Fitting a nanobody to a methionine-rich surface

A surface made largely of methionine and phenylalanine poses an awkward chemical problem. It offers plenty of nonpolar area to bury, but methionine is flexible, and few polar groups are available to fix a partner's orientation. The site studied here, on a nuclear transport factor 2 family protein from a Gammaproteobacteria bacterium, was of this kind. All structures were modelled, and every judgement about binding came from a prediction of the interface, with nothing measured.

The target sequence was: MSRTSDIAEVRSIIEKYIQGSGTGDAELLRSIFHKDAVMMGAMGDDSMEGTPEPFFKMVDDAPPLLDSGADYLAEIVDIQVFGKAAIATLSEEGFFGMGFVDSFHLLNTDGEWKITSKVFNRD

The starting nanobody was: EVKLVESGGGLVQPGGSLRLSCAASGSTFSIVVMGWYRQTPGKQRDLVADIFYNGVTKYGDSVKGRFTISRDNTKNTVYLQMNSLKPEDTAVYYCYGKKLFRKEYWGQGTQVTVSS

Backbone model:
Amino acid sequence: MSRTSDIAEVRSIIEKYIQGSGTGDAELLRSIFHKDAVMMGAMGDDSMEGTPEPFFKMVDDAPPLLDSGADYLAEIVDIQVFGKAAIATLSEEGFFGMGFVDSFHLLNTDGEWKITSKVFNRD
Amino acid sequence: EVKLVESGGGLVQPGGSLRLSCAASGSTFSIVVMGWYRQTPGKQRDLVADIFYNGVTKYGDSVKGRFTISRDNTKNTVYLQMNSLKPEDTAVYYCYGKKLFRKEYWGQGTQVTVSS
């Protein structure tokens, strides 16, 4: 596998993250996260520590961002691939009126890329 | 910790109006959803209305067109304007708040009674 192909595949995973978040597709989001993934983040003086399940539930329970007229925008800031591991950085605006910077770690297992961790900061 | 305090309940005649308020205090930075559920004895709590930090709203079918939810993010307060009240709106109304990716917080409830 070429490095260019691996970068494109990792980009595709992050684009599915953006799509799932914007359209309210929690099933799509579950499909791109590793079953043992962790999700942690800072929200001012609050923090989140655990799995991505609370994130999936919020996406599933809420009206879809794009259907509700919300201005959800996201931009991939960086992707780096090193063998079967990768990192990516995403900037999000308008996720239920909030902004985030997300850092992802990804792993390729048996030819399939999955997100193994997300660490975020709420703007 | 988040503390939710409801006010504005009471007794009203059919066809009347009430305005409920709920103020959130404590660590409120990440409260993304605020709203109201109601409960009659022996039944589960039913959604009345939700409002998200960005102003998006969701209403229960039985209150659409009669109730209006709004929020003031600078005061961490949610309001429920209840118009055209009916006897079936009689219930304990609970304020709730949900932090981003976390458990819900609930108020103690305020009684609304619609009766002649």
């Amino acid at each position: 596998m070429s490095r260019t192909s691996d970068i494109a595949e990792v980009r595709s995973i992050i684009e599915k993250y953006i799509q799932g978040s914007g359209t309210g597709d929690a099933e799509l989001l579950r499909s791109i996260f590793h079953k043992d993934a962790v999700m942690m983040g800072a929200m001012g003086d609050d923090s989140m520590e655990g799995t991505p399940e609370p994130f999936f539930k919020m996406v599933d329970d809420a009206p879809p961002l794009l259907d509700s007229g919300a201005d959800y925008l996201a931009e991939i800031v960086d992707i780096q691939v090193f063998g079967k591991a990768a990192i990516a950085t995403l900037s999000e605006e308008g996720f239920f009126g909030m902004g985030f910077v997300d850092s992802f770690h990804l792993l390729n297992t048996d030819g399939e890329w999955k997100i193994t961790s997300k660490v975020f900061n709420r703007d | 910790e988040v503390k939710l305090v409801e006010s504005g309940g009471g007794l009203v005649q059919p066809g009347g109006s009430l305005r409920l308020s709920c103020a959130a205090s404590g660590s409120t930075f990440s409260i993304v959803v605020m709203g109201w559920y109601r409960q009659t004895p022996g039944k589960q709590r039913d959604l009345v209305a939700d409002i998200f930090y960005n102003g998006v709203t969701k209403y229960g079918d039985s209150v659409k067109g009669r109730f209006t939810i709004s929020r003031d993010n600078t005061k961490n307060t949610v309001y429920l304007q209840m118009n055209s009240l009916k006897p079936e709106d009689t219930a304990v109304y609970y304020c709730y708040g949900k932090k981003l990716f976390r458990k819900e917080y609930w108020g103690q409830g305020t009684q609304v009674t619609v009766s002649s």

Residues are numbered sequentially along each chain, without an antibody numbering scheme. In the starting model, the binder's CDR3 placed Leu100 and Phe101 among the target's methionines and phenylalanines, while its Lys99 formed a salt bridge with target Asp46. CDR1 lay against target Met43 and Arg122, and CDR2 against the loops bearing Pro63 and Phe96. A script chose each round's changes and applied them to the working design, the best found up to that point.

The first round combined N54I in CDR2 with F101I in CDR3, and predicted affinity decreased. Binder Asn54 had touched target Phe96, and Phe101 had rested against Met39, Met48, Pro54, Phe55, Met58, Phe95 and Phe120. The variant could not be placed reliably. Isoleucine probably filled that broad pocket less well than a ring, although N54I may have contributed.

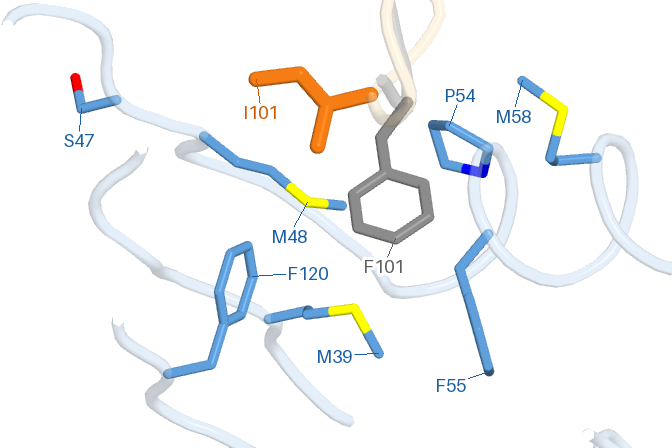
F101I, with the old side chain in gray, the new one in orange and target residues, including Met39, Phe55 and Phe120, in blue. Here and below, any dashes link polar atoms that lie close in one sampled model; the discussion ignores those that don't recur across predictions.

K98N, in CDR3, was predicted to be harmless but brought no gain. The lysine had only grazed target Asp61 and the asparagine made no lasting contact, suggesting that this charge mattered little.

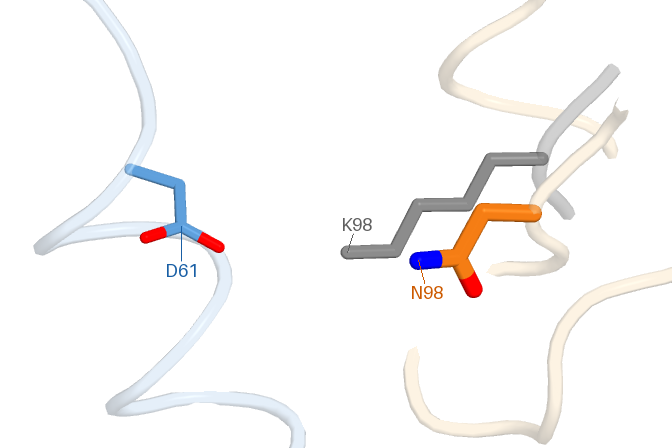
K98N beside target Asp61.

Next came F52S and L100I, which together underperformed in silico. Binder Phe52 had covered target Ala62, Pro63 and Phe96, while Leu100 had met Met43, Met58, Met98 and Phe100. No dependable pose emerged. Serine removed an aromatic face and isoleucine moved a branch nearer the backbone, and either could have spoiled the packing.

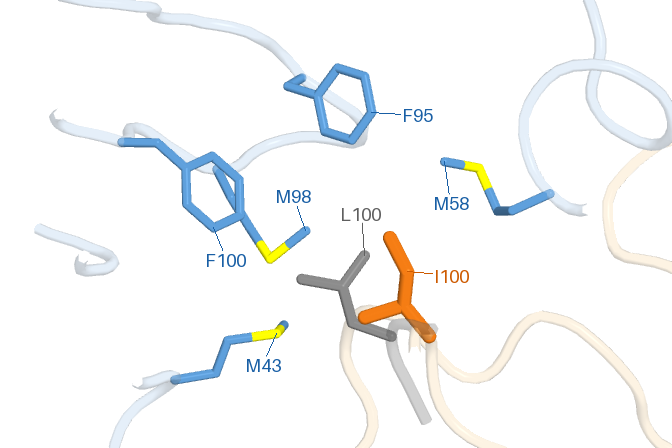
L100I among target Met43, Met58, Met98 and Phe100.

The combination of F29Y, F52K, F101V and R102S also scored below the working design. Binder Phe29 had lain against target Met43, Gly44 and Arg122, and Arg102 had hydrogen-bonded to the backbone of Ser47. With the pose uncertain, no single cause could be identified, but losing the rings at 52 and 101 was a plausible one.

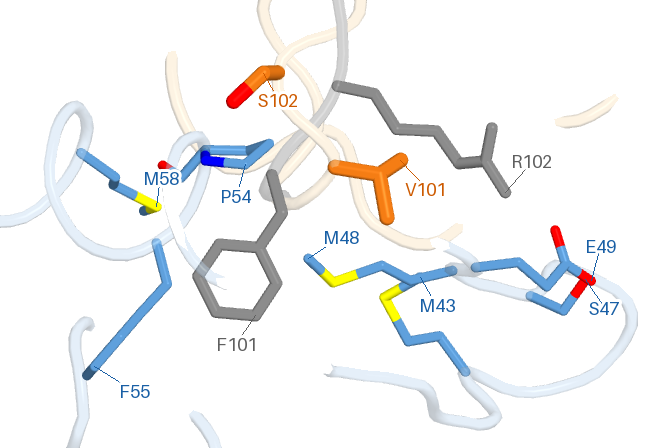
F101V and R102S, overlaid on the earlier design's pose, near target Ser47, Met48 and Phe55.

V32Y, in CDR1, increased predicted affinity and entered the working design. Valine had touched target Met58 and Met98, whereas tyrosine kept Met58. Elsewhere, binder Tyr53 reached target Gly97 and binder Phe101 lost Phe95. A ring may have offered the methionine a broader face, but the contacts alone did not explain the gain.

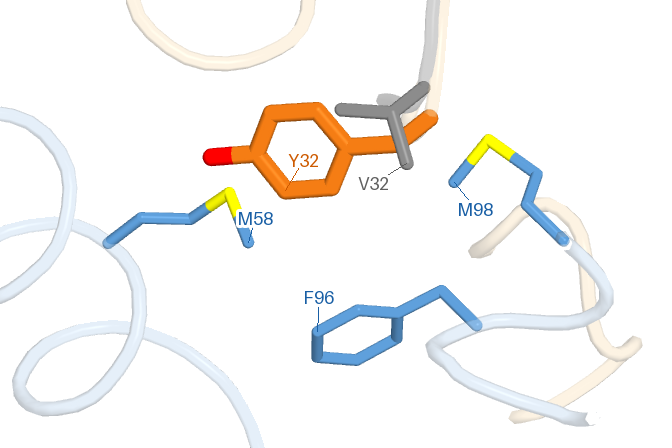
V32Y with target Met58, Phe96 and Met98.

Making Y32V, F52L, V56S and K99T together was computed to be strongly unfavorable. These changes removed the rings facing target Met58 and Pro63, shrank the residue beside Ser68, and took away the charge paired with Asp46. The model found no convincing arrangement, and the losses could not be ranked.

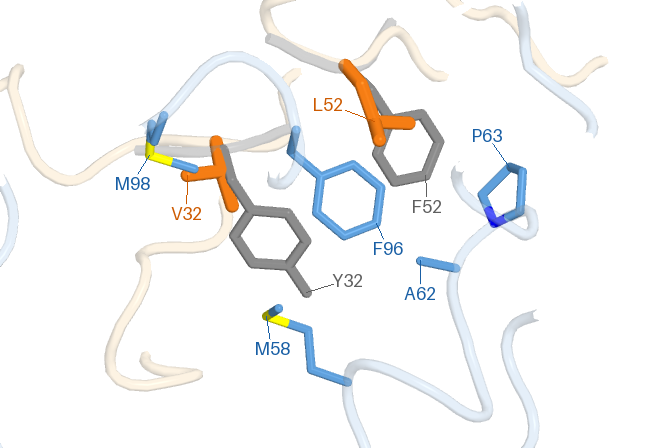
Y32V and F52L, overlaid on the earlier design's pose, near target Met58, Pro63 and Phe96.

With L100M and F101Y, predicted affinity stayed about level, and the pair was not kept. The methionine retained leucine's partners and added target Phe95, while the tyrosine met the same residues as phenylalanine. The pocket apparently accepted both a flexible chain and a hydroxyl-bearing ring.

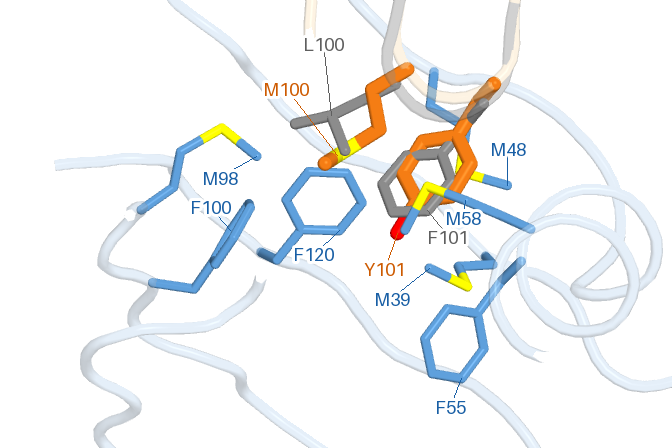
L100M and F101Y among target Met39, Phe55, Met58 and Phe100.

F101Y alone was likewise computed to be neutral, and was set aside. The ring stayed against target Met39, Met48, Pro54, Phe55, Met58 and Phe120 but lost Met43. Its hydroxyl found no evident hydrogen-bond partner, so the ring itself seemed to do the work.

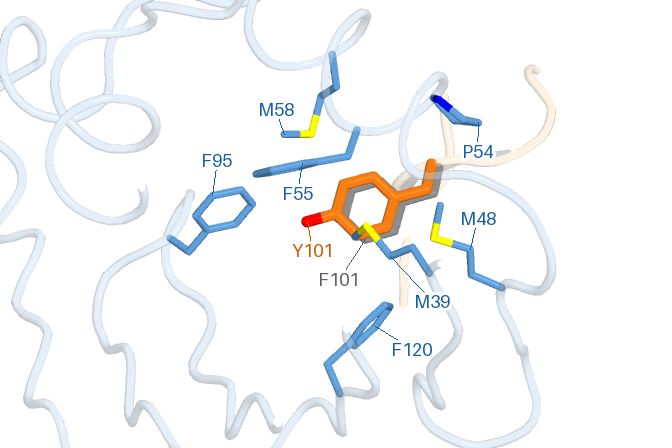
F101Y with target Met48, Phe55, Met58 and Phe120.

The CDR1 changes S27I and Y32S scored far below the working design. Binder Ser27 had scarcely reached target Asp46, whereas Tyr32 had rested on Met58. The variant had no trustworthy pose. Given the earlier benefit of tyrosine, losing that ring was the likelier cause, though S27I was never tested separately.

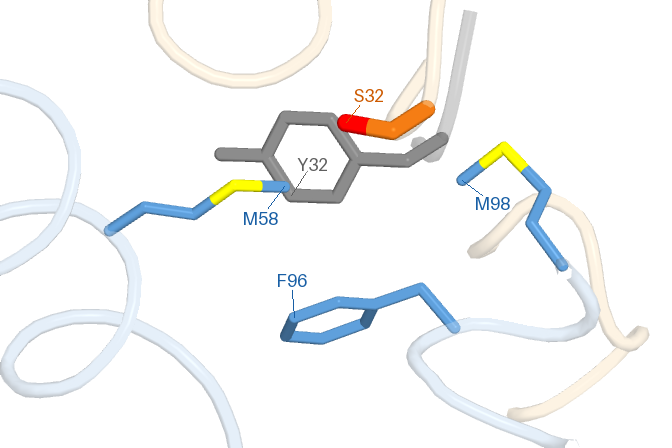
Y32S near target Met58, Phe96 and Met98.

F29S with F101Y was predicted to be harmless, without earning a place in the working design. Serine gave up the packing on target Met43 and Gly44 but still hydrogen-bonded to Arg122, and Tyr101 stayed in its pocket. Binder Ser30 lost target Met43 and Asp46, binder Phe52 lost Phe96, and binder Lys58 gained a hydrogen bond to the Asp61 backbone. The ring at 29 thus appeared dispensable.

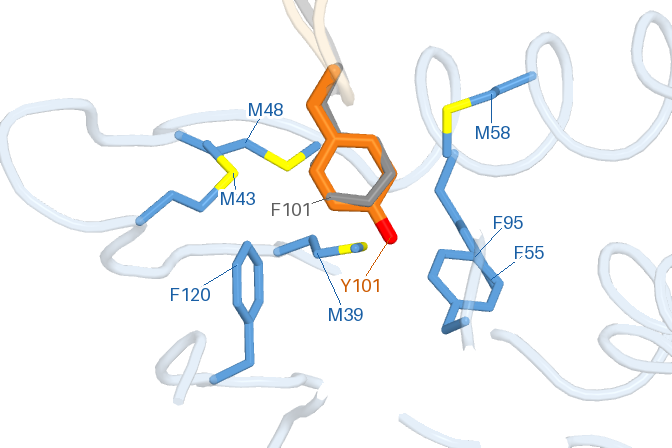
F101Y with target Met39, Met43, Phe55 and Phe120.

A round combining F52Y, V56G, L100M and F101Y greatly outperformed the working design in silico, and all four changes were carried forward. Binder Tyr52 kept target Ala62, Pro63 and Phe96, while Gly56 largely withdrew from Pro63 and Ser68. Met100 exchanged target Met98 for Phe95, and Tyr101 kept the same partners. Binder Lys58 now lay on target Pro63 and hydrogen-bonded to the Asp61 backbone. Since the CDR3 pair had been neutral, the CDR2 changes probably mattered, alone or in concert with it. Removing valine may have let the loop settle closer.

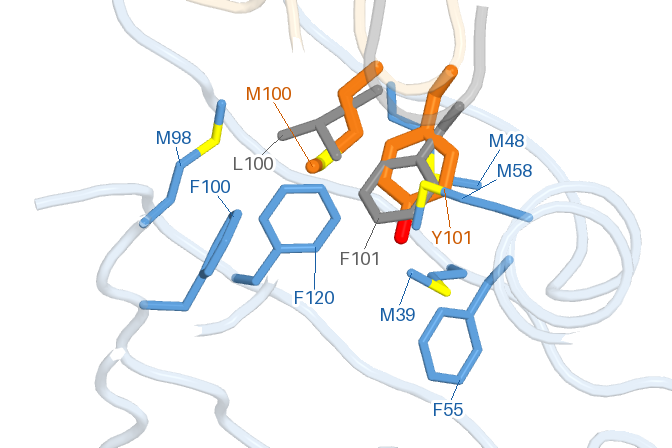
L100M and F101Y with target Met48, Phe55, Met58 and Phe100.

Predicted affinity fell sharply with G56I and Y101F. Isoleucine restored packing on target Pro63 and Ser68, and phenylalanine kept tyrosine's partners, but binder Tyr32 lost a contact it had acquired with target Phe96. Because the two rings at 101 had been interchangeable earlier, the branched side chain at 56 was the stronger suspect.

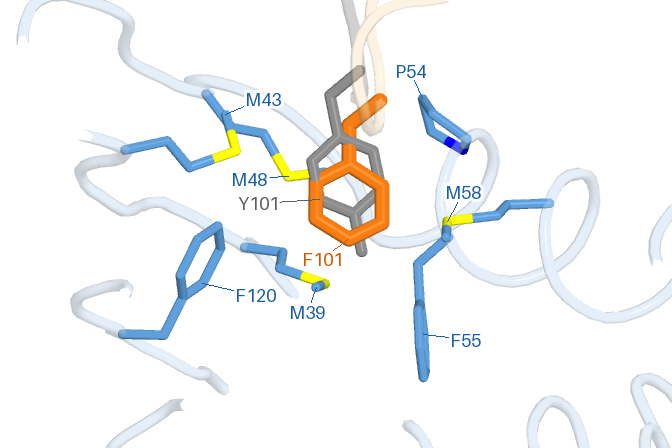
Y101F among target Met39, Met48, Phe55 and Phe120.

Y53R and R102G were together computed to be favorable, and both were adopted. Binder Tyr53 had covered target Phe96, Gly97 and Met98. The arginine kept Met98 and brought its positive charge near target Arg122, while Gly102 gave up the hydrogen bond to the Ser47 backbone. These contacts did not account for the improvement, although they suggested that the lost bond was expendable.

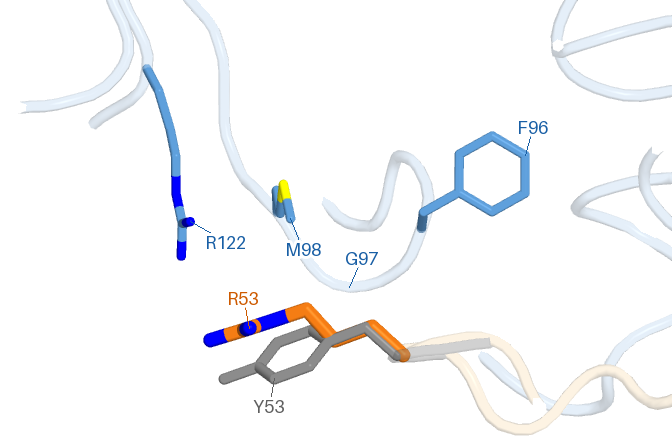
Y53R near target Phe96, Gly97, Met98 and Arg122.

F29S and S30T increased predicted affinity and joined the working design. Binder Ser29 kept the backbone hydrogen bond to target Arg122, which needs no ring. Thr30 preserved serine's contact with Met43 and hydrogen bond to Asp46, and also packed against that aspartate, while binder Arg53 reached target Gly97. Threonine's extra methyl may have tightened this edge, but its effect was not isolated.

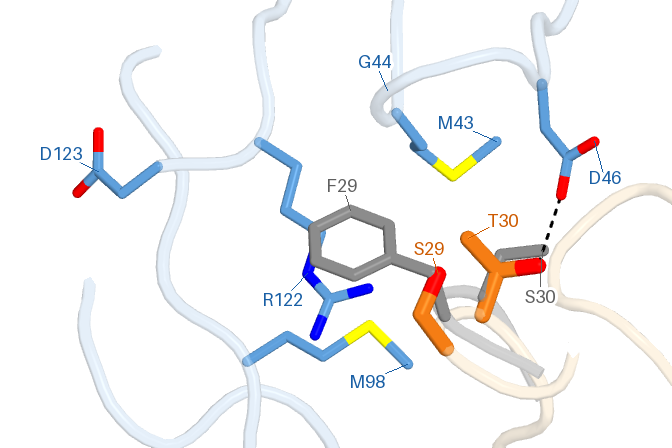
F29S and S30T beside target Met43, Asp46 and Arg122.

The set R53S, N54S, G56Y and Y101W was predicted to be very harmful. The new serines hydrogen-bonded to the backbones of target Phe96 and Ser68, but position 53 lost its packing on Phe96, Gly97 and Met98. Tyr56 pressed on Pro63 and Ser68. Trp101 gained Phe95 while losing Pro54 and Met58, and binder Met100 lost target Phe96. Added bulk at 56 or 101 may have displaced the loops.

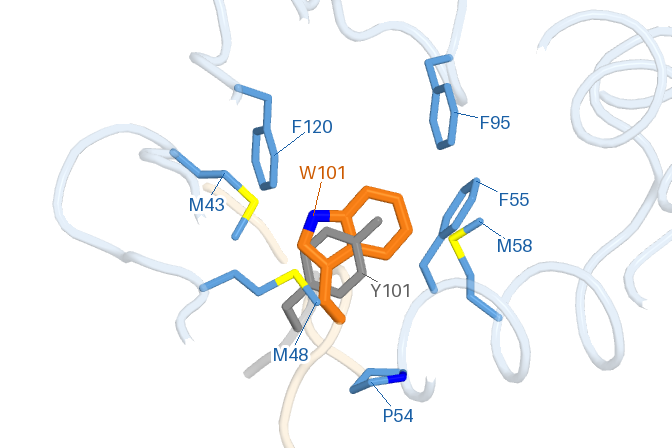
Y101W among target Met43, Pro54, Phe55, Met58 and Phe95.

T30A with K58Y underperformed badly in silico. Alanine could not hydrogen-bond to target Asp46 and only brushed its neighbours. Tyrosine at binder position 58 held no steady contact where lysine had engaged Pro63 and the Asp61 backbone. Each change removed a polar anchor, and either or both could have caused the decline.

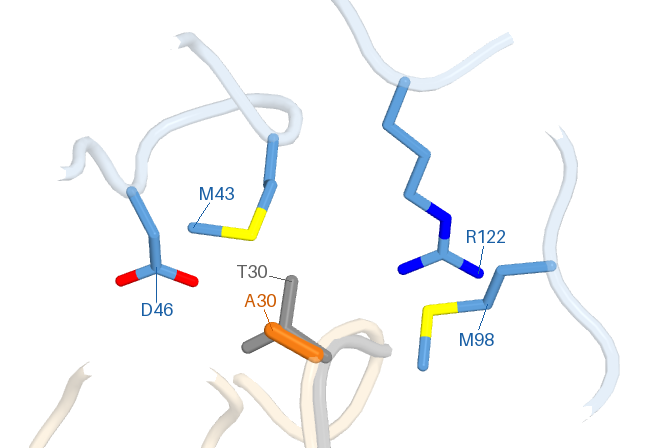
T30A near target Met43, Asp46 and Arg122.

R53L and G56M, both in CDR2, scored below the working design. Leucine removed the like-charge approach to target Arg122 and kept Met98, but lost Phe96 and Gly97. Methionine spread across target Pro63, Leu65, Ser68 and Phe96. Neither the charge relief nor the added nonpolar contact was enough to hold the predicted affinity.

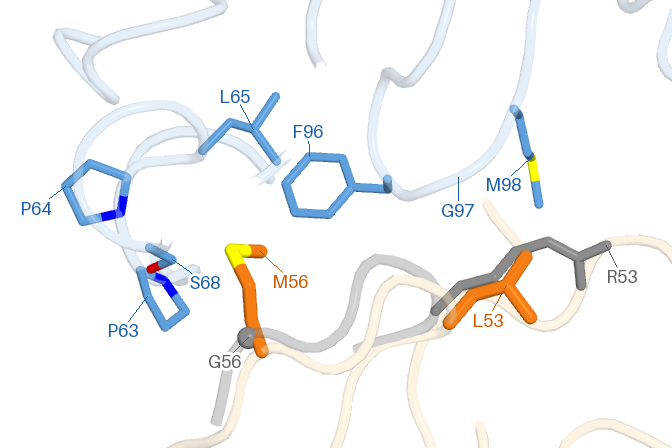
R53L and G56M with target Pro63, Leu65, Ser68, Phe96 and Met98.

Combining R53T, N54S, G56S and Y101V produced a large decrease in predicted affinity. Binder Thr53 traded packing for a hydrogen bond to the backbone of target Phe96, Ser54 lost the bond to Ser68, and Ser56 touched Pro63. Val101 reached only target Met48. The largely emptied pocket was a likely cause, which a new bond from binder Tyr52 to the target's Asp61 backbone did not offset.

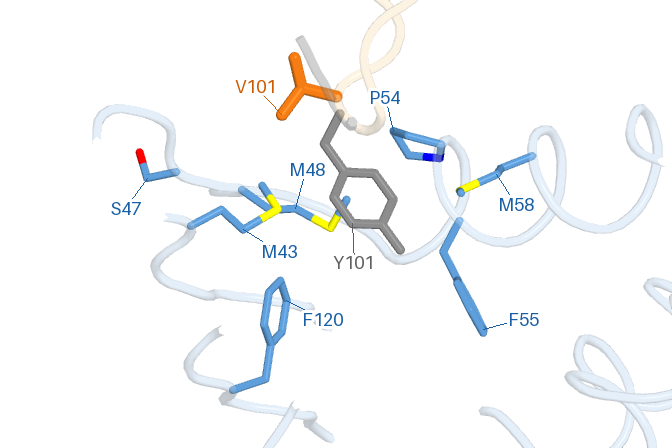
Y101V with target Met48, Pro54, Phe55, Met58 and Phe120.

G56W on its own was computed to be highly unfavorable. Tryptophan packed on target Pro63, Asp67 and Ser68, while binder Arg53 lost target Gly97. Every variant that replaced Gly56 had fared worse, and here the position was isolated. The loop may have needed glycine's small size or its backbone freedom.

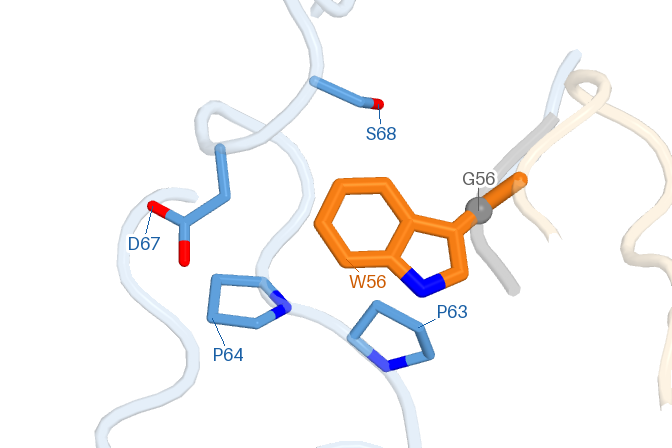
G56W beside target Pro63, Asp67 and Ser68.

The best design overall came from the round that introduced F29S and S30T, and also carried V32Y, F52Y, Y53R, V56G, L100M, F101Y and R102G. It scored far above the starting nanobody, with a confidently predicted interface.

Its sequence was: EVKLVESGGGLVQPGGSLRLSCAASGSTSTIYVMGWYRQTPGKQRDLVADIYRNGGTKYGDSVKGRFTISRDNTKNTVYLQMNSLKPEDTAVYYCYGKKMYGKEYWGQGTQVTVSS

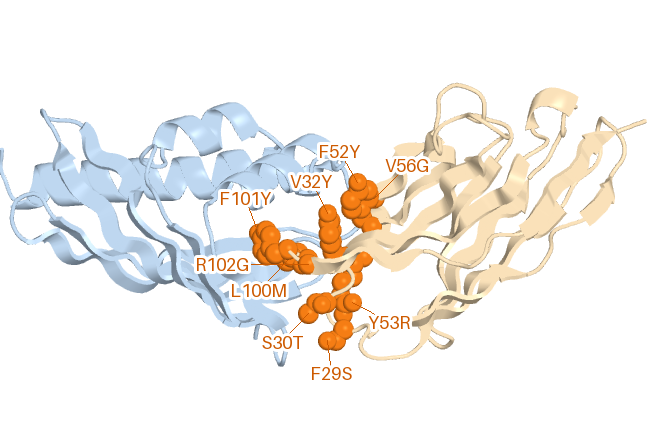
The whole final complex, with the target in pale blue, the binder in pale orange and side chains differing from the start as orange spheres.

For this target, the predictions favored a nonpolar centre with polar anchors around it. At the centre they favored phenylalanine or tyrosine at binder position 101, against target Phe55, Met58 and Phe120, with leucine or methionine at 100. Tyrosine suited position 32 on target Met58 and position 52 on Pro63 and Phe96, with glycine at 56. At the rim, the preferred design used Thr30 and Lys99 against target Asp46, Lys58 against the Asp61 backbone, Asn54 against Ser68, Arg53 along Phe96 to Met98, and the backbone of residue 29 against Arg122. Although most evidence came from combined changes, the predictions argued against branched aliphatic residues or tryptophan at 101, loss of the rings at 32 and 52, removal of the polar anchors at 30 and 58, and bulk at 56, even where it added contact.